Side-chain swaps in a minibinder against FabZ

The target was beta-hydroxyacyl-(acyl-carrier-protein) dehydratase FabZ from Alphaproteobacteria.

Target sequence: MRLEYFEMIDSVRLLDRAAGRIEALARVPMASPVFEGHFPGHPLVPGVLLTETMAQASGYLVLAHLDFARMPFLTGVDKARFRSFVGPGANLLVTAHLEHDGSGYAVTKAAISHDGKALCDAELRFRTMPFPDGLDAPMRERARTIGLFPDSAPAEREP

Starting binder sequence: NEIYEEDVGNIKDAQFELREDMDVVAAMFEKEDGTLTVRYKYVPKDLTEEELEEFYEELVENQ

The predicted pose of the binder on its target:
Amino acid sequence: MRLEYFEMIDSVRLLDRAAGRIEALARVPMASPVFEGHFPGHPLVPGVLLTETMAQASGYLVLAHLDFARMPFLTGVDKARFRSFVGPGANLLVTAHLEHDGSGYAVTKAAISHDGKALCDAELRFRTMPFPDGLDAPMRERARTIGLFPDSAPAEREP
Amino acid sequence: NEIYEEDVGNIKDAQFELREDMDVVAAMFEKEDGTLTVRYKYVPKDLTEEELEEFYEELVENQ
Repeated sequence: MRLEYFEMIDSVRLLDRAAGRIEALARVPMASPVFEGHFPGHPLVPGVLLTETMAQASGYLVLAHLDFARMPFLTGVDKARFRSFVGPGANLLVTAHLEHDGSGYAVTKAAISHDGKALCDAELRFRTMPFPDGLDAPMRERARTIGLFPDSAPAEREP
Repeated sequence: NEIYEEDVGNIKDAQFELREDMDVVAAMFEKEDGTLTVRYKYVPKDLTEEELEEFYEELVENQ
């Protein structure tokens, strides 16, 4: 997890496409420029970055569900609840379930836990659209890097 | 009791602080004019799901 680069997900532990479920891992770094501002002497991950973390895990779930045919863009967050602070060195479990896919929209339920305790959860809404020019390749590479597909064999589908 | 509202360009611009004695309930949605908006409220910890549903409904009311 690199907070200042908005790289929130370190690895995918589980992708179950049939169940529409993802489990991802993220470790909060011991040091970050984000902690210098939030808050001096009391380093905490901002709630907006916890929301982004849920959105990225959900986004990968939607991408996998659509077989990268379309890009999900976050358009709404519903029923969000934030319970506690999380600080440096925390090991986060990020989960999401696909609740709906259709008519160019997707809906997920996502949560973050730390040491078995719920930190936050929300319902996220995405609009699915054609990939913007030049985004498909970086997104596929990032998905490979985090292990979104457990058997991410090199593609025979070279351009 | 107070609902806070912020217009944001994307979700990562929404800034709310967690309080030790309270949870935050929130929603983000697109207004009719295309503006992304976050509404949020501080609530007591340990509410039941039934109690929380009223607060969730308040957040999206008249959006």

All structures and binding outcomes here were computed, and none was measured.

1. Following p.Leu18Tyr in the starting binder, the complex was predicted to be less stable. Leu18 sat in a binder loop against the target's Phe82, Ser84 and Phe85. The tyrosine design could not be placed reliably, so its contacts were unknown, though a rigid, polar-tipped ring may have suited this largely greasy patch poorly. The starting binder remained the current lead.

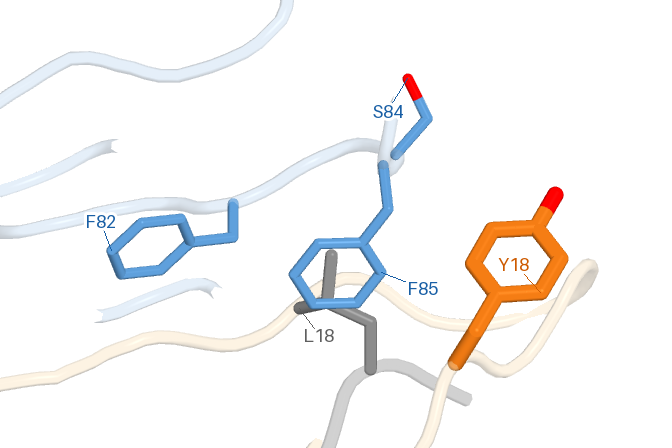
The p.Leu18Tyr swap, with the old side chain in gray, the new one in orange, and target Phe82, Ser84 and Phe85 in blue. Only one of the repeated predictions is pictured each time, with dashes for its possible hydrogen bonds; the text follows the consensus of the predictions, so the two can differ.

2. Once p.Val60Lys was introduced, the binder was predicted to hold the target more tightly. Val60, on the binder's first helix, had only grazed target Asp78. The longer, positively charged lysine lay against that aspartate and formed a salt bridge with it, a plausible source of the gain. This design became the current lead.

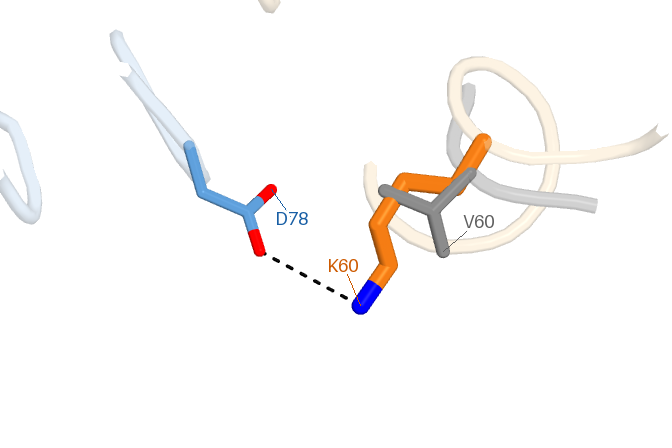
The p.Val60Lys swap beside target Asp78.

3. Engineered together into the current lead, p.Ile11Val, p.Val24Ile and p.Leu36Trp greatly tightened predicted binding. On the binder's third strand, Leu36 had made no lasting contact, whereas tryptophan covered target Leu74, Thr75 and Gly76. Ile24 kept valine's backbone hydrogen bond and packing with target Phe82, while the shortened loop residue 11 eased off target Leu74, just brushing it and Val48. Elsewhere, binder Met28 reached target Phe82, binder Glu30 gained packing and a backbone hydrogen bond with target Thr75, and binder Val25 left target Arg81. The broad indole ring may have helped by burying more surface, but no swap was tested alone. All three were carried forward.

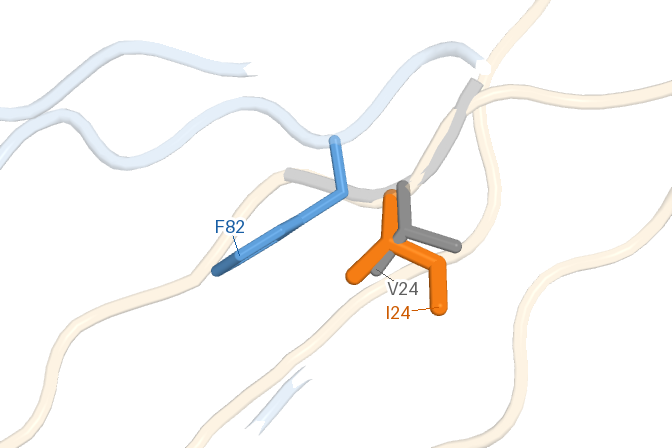
The p.Val24Ile swap beside target Phe82.

4. Applied jointly, p.Lys12Ile, p.Glu30Leu and p.Tyr56Lys yielded a much looser predicted binder. In the current lead, Lys12 had rested on target Phe6 and Tyr56 on target Lys79, while Glu30 had paired with target Thr75 and formed a salt bridge with target Arg127. No dependable pose emerged for the new design. Removing that bridge or putting a positive charge near Lys79 could each have hurt, but the effects could not be separated. None of the swaps was kept.

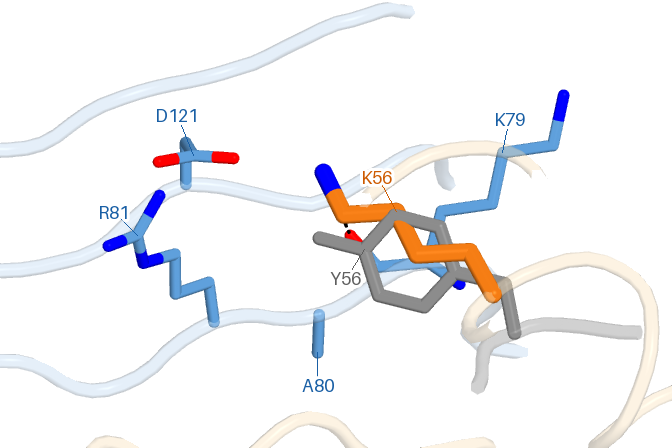
The p.Tyr56Lys swap with target Lys79, Ala80, Arg81 and Asp121.

5. Following p.Asp23Met, the modelled complex was about equally stable. Asp23, on the binder's second strand, had formed a salt bridge with target Arg81 and touched Arg83. Methionine lay along both arginines, and binder Glu49 picked up a bridge to Arg81, perhaps compensating for the lost charge. Binder Leu18 also reached target Gly47, while Arg81 lost its contact with binder Leu52 and its hydrogen bond to the backbone of binder Lys45. The current lead kept Asp23.

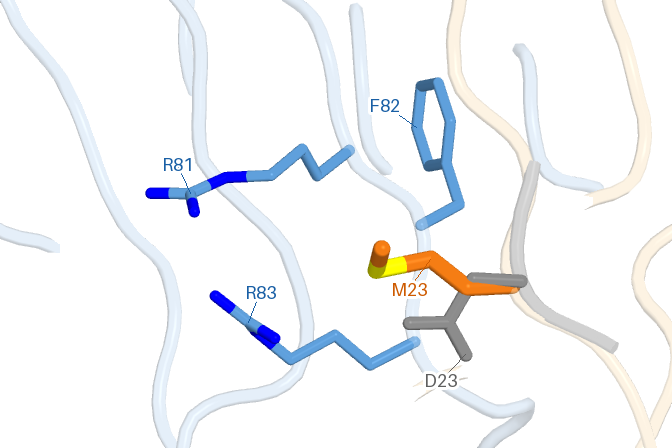
The p.Asp23Met swap with target Arg81, Phe82 and Arg83.

6. With p.Asp13Phe, p.Phe16Tyr and p.Glu20Val in place, the binder was expected to bind far more loosely. All three were loop positions: Asp13 had skimmed target Val48, Phe16 had nestled against target Gly47 and Phe82, and Glu20 had leaned on target Phe85. The design had no trustworthy pose. Burying a hydroxyl at position 16 was one possible cost, but the other swaps could equally have been responsible. The set was dropped.

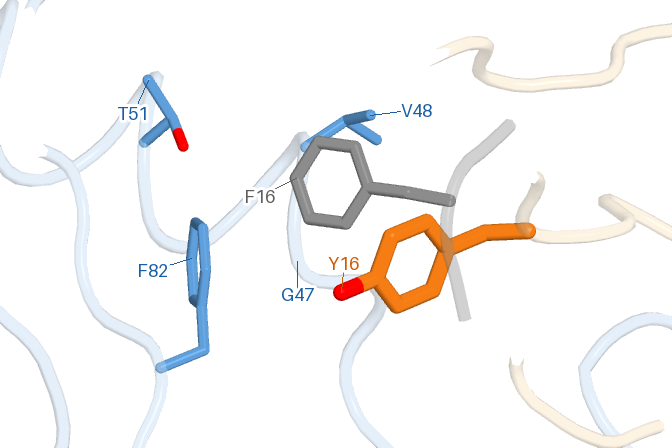
The p.Phe16Tyr swap with target Gly47, Val48, Thr51 and Phe82.

7. Built into the current lead, p.Asp23Tyr sharply loosened predicted binding. Like methionine, tyrosine touched target Arg81 and Arg83, gave up the salt bridge and cost binder Lys45 its hydrogen bond with Arg81. This time, however, no replacement bridge appeared, and Lys45 also lost its hydrogen bond to the Arg83 backbone. The comparison suggested that the site could adjust to a flexible neutral chain much more easily than to a bulky ring. Asp23 stayed.

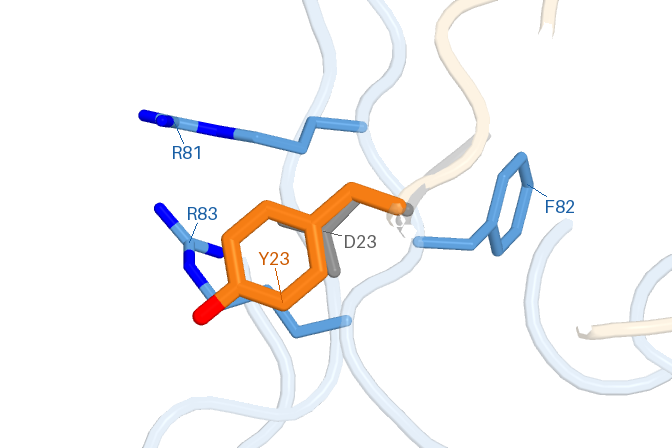
The p.Asp23Tyr swap with target Arg81, Phe82 and Arg83.

8. The p.Leu18Met swap yielded a binder computed to be on a par with the current lead. Methionine retained leucine's contacts with target Phe82 and Phe85 and extended to Leu50 and Ser84. A pliable hydrophobic chain apparently fitted this patch, although touching more of it brought no clear benefit. Leu18 was retained.

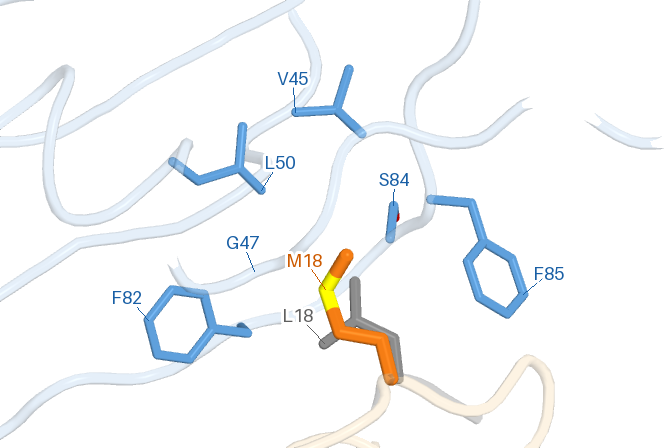
The p.Leu18Met swap among target Val45, Gly47, Leu50, Phe82, Ser84 and Phe85.

9. After p.Phe16Met, p.Asp23Glu and p.Tyr56Arg, the complex was predicted to be less stable. Met16 still met target Gly47 and Phe82, Glu23 preserved the bridge to target Arg81, and Arg56 lay against target Lys79 and hydrogen-bonded to its backbone. However, binder Glu53 lost its salt bridge with Lys79, and the backbone of binder Lys45 lost its bond to Arg81. Those indirect losses, or the missing ring at position 16, may have mattered, but no single swap could be blamed. The current lead was unchanged.

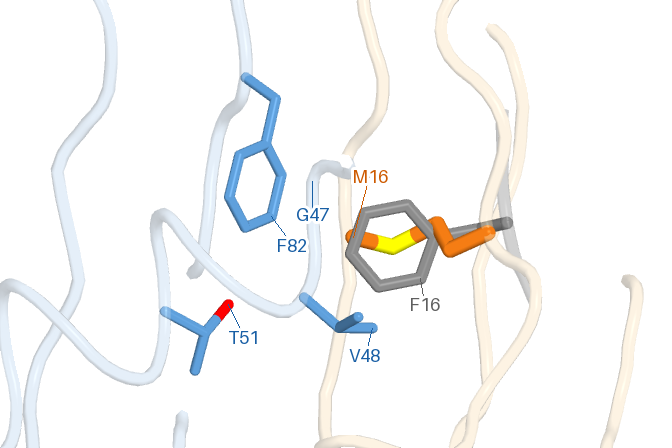
The p.Phe16Met swap with target Gly47, Val48, Thr51 and Phe82.

10. Once p.Lys60Val was made, the binder was predicted to bind much as before. This reversal removed the salt bridge to target Asp78 and left only a glancing contact. Lysine had helped in design 2, so its bridge may have mattered less after the swaps of design 3 had extended the interface. Lys60 remained in the current lead.

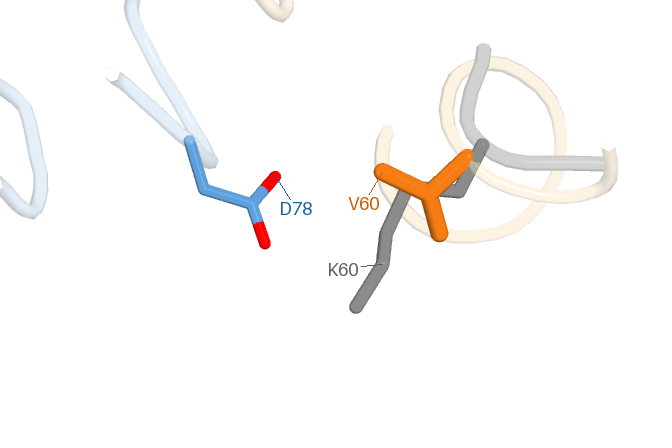
The p.Lys60Val swap beside target Asp78.

11. Introduced into the current lead, p.Ala27Val roughly preserved predicted binding. Ala27, on the binder's second strand, had made only faint contact with target Val77 and Asp78, and valine merely added an equally faint touch on Lys79. Binder Tyr56 gained packing against target Ala80 and a hydrogen bond to its backbone, without a net benefit. The extra methyl groups seemed to find little to bury against, and the swap was not kept.

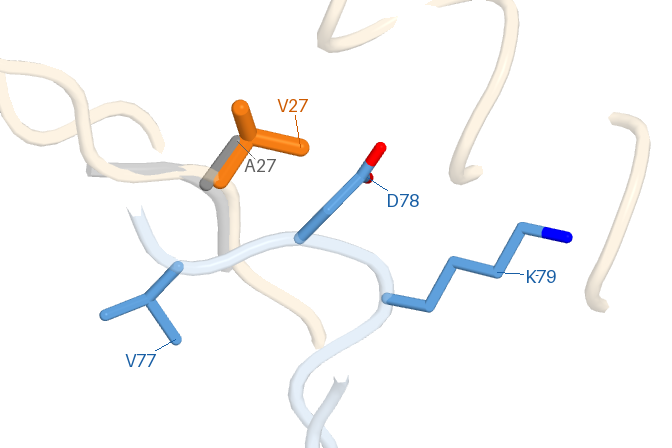
The p.Ala27Val swap with target Val77, Asp78 and Lys79.

12. Applied to the current lead, p.Ala27Asn yielded a tighter predicted binder. Asparagine, like alanine, hardly engaged target Val77 and Asp78. Elsewhere, binder Leu18 gained contact with target Gly47, and binder Lys60 lost its bridge to Asp78. These contacts did not explain the improvement. Asn27 was carried forward in the new current lead.

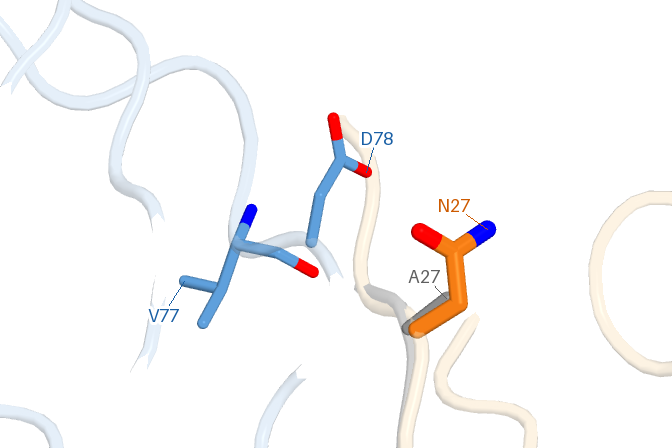
The p.Ala27Asn swap with target Val77 and Asp78.

13. Following p.Leu18Phe, the modelled complex was less stable. Phenylalanine kept leucine's contacts with target Gly47, Phe82 and Phe85 and added Ser84, while binder Val25 regained target Arg81. Within the binder's loop, though, Phe16 lost target Gly47 and Glu20 lost target Phe85. The ring probably crowded its neighbours, a reading consistent with tyrosine faring poorly here and methionine being tolerated. Leu18 stayed.

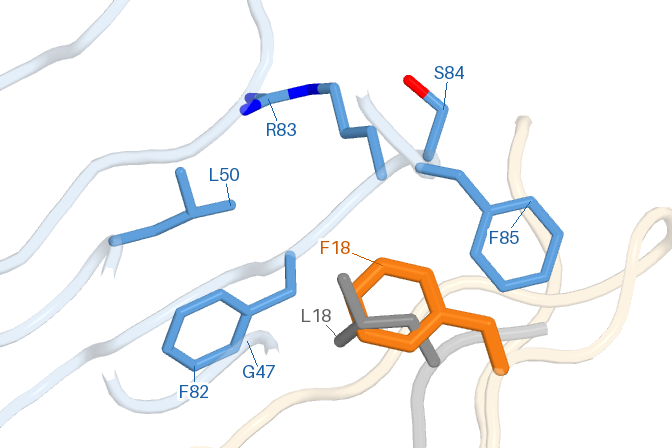
The p.Leu18Phe swap among target Gly47, Leu50, Phe82, Arg83, Ser84 and Phe85.

14. With p.Glu20Asp in place, the binder was expected to hold the target about as before. The shorter acid still rested against target Phe85, and neither version formed a salt bridge with the target, so glutamate's extra reach appeared unnecessary. The current lead kept Glu20.

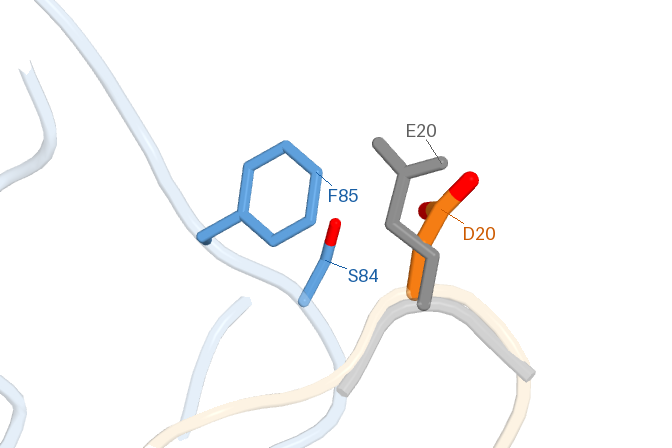
The p.Glu20Asp swap with target Ser84 and Phe85.

15. Engineered into the current lead, p.Glu20Ser left predicted binding essentially unchanged. Small, neutral serine also maintained the contact with target Phe85, suggesting that this loop position needed neither length nor negative charge. The swap was not carried forward.

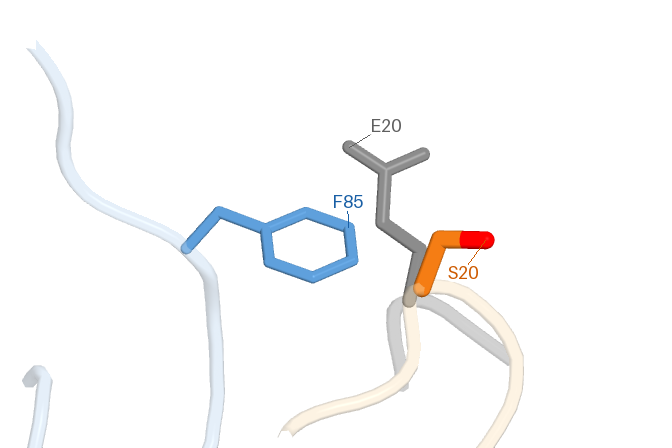
The p.Glu20Ser swap beside target Phe85.

16. The p.Asn27Tyr swap yielded a far looser binder in the prediction. Where asparagine had only brushed target Val77 and Asp78, tyrosine pressed against Asp78, and binder Leu18 traded target Gly47 for Ser84. A large ring may have shielded the aspartate from water or strained the neighbouring strand pairing, problems that alanine, valine and asparagine would have been small enough to avoid. Asn27 was retained.

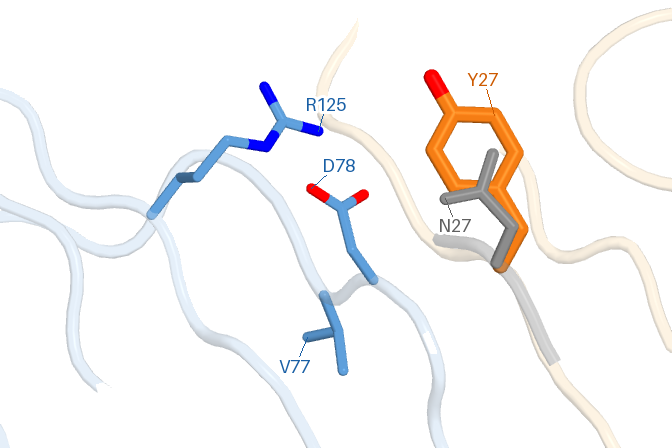
The p.Asn27Tyr swap with target Val77, Asp78 and Arg125.

The best overall was design 12, which carried p.Ile11Val, p.Val24Ile, p.Ala27Asn, p.Leu36Trp and p.Val60Lys. Its interface was modelled with confidence, and it was predicted to bind far better than the starting binder.

Final binder sequence: NEIYEEDVGNVKDAQFELREDMDIVANMFEKEDGTWTVRYKYVPKDLTEEELEEFYEELKENQ

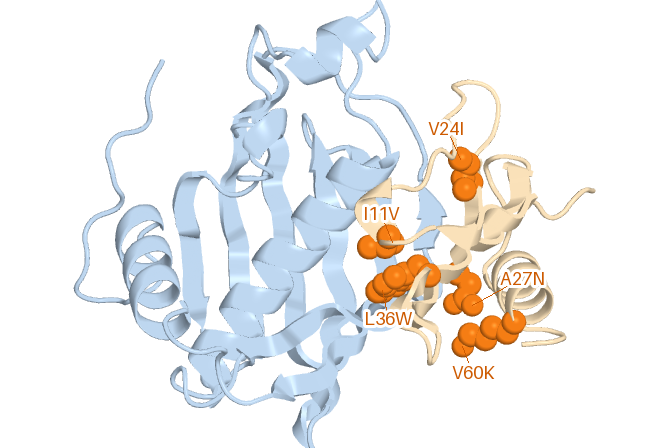
The whole final complex, with the target in pale blue, the binder in pale orange, and side chains that differ from the start as orange spheres.

The predictions favored a binder that paired its second strand with the target, joining the backbones of Ile24, Ala26, Met28 and Glu30 to target Phe82, Ala80, Val77 and Thr75, respectively. Hydrophobic side chains surrounded that pairing: binder Phe16, Leu18, Ile24 and Met28 gathered around target Phe82, and binder Trp36 covered target Leu74 to Gly76, although its benefit was seen only alongside Val11 and Ile24. Binder Asp23 and Glu53 supplied opposite charges for target Arg81 and Lys79, supported by binder Leu52 and Tyr56, while binder Lys45 bonded to the backbone of target Arg83.

At individual binder positions, the predictions favored leucine or methionine at 18, aspartate or methionine at 23, and asparagine at 27. Position 20 accepted glutamate, aspartate or serine, and lysine at 60 helped early but later appeared dispensable. They disfavored aromatic rings at 18, 23 and 27, even where a ring added contact. The combined swaps at 12, 30 and 56, at 13, 16 and 20, and at 16, 23 and 56 were also disfavored, though only as sets.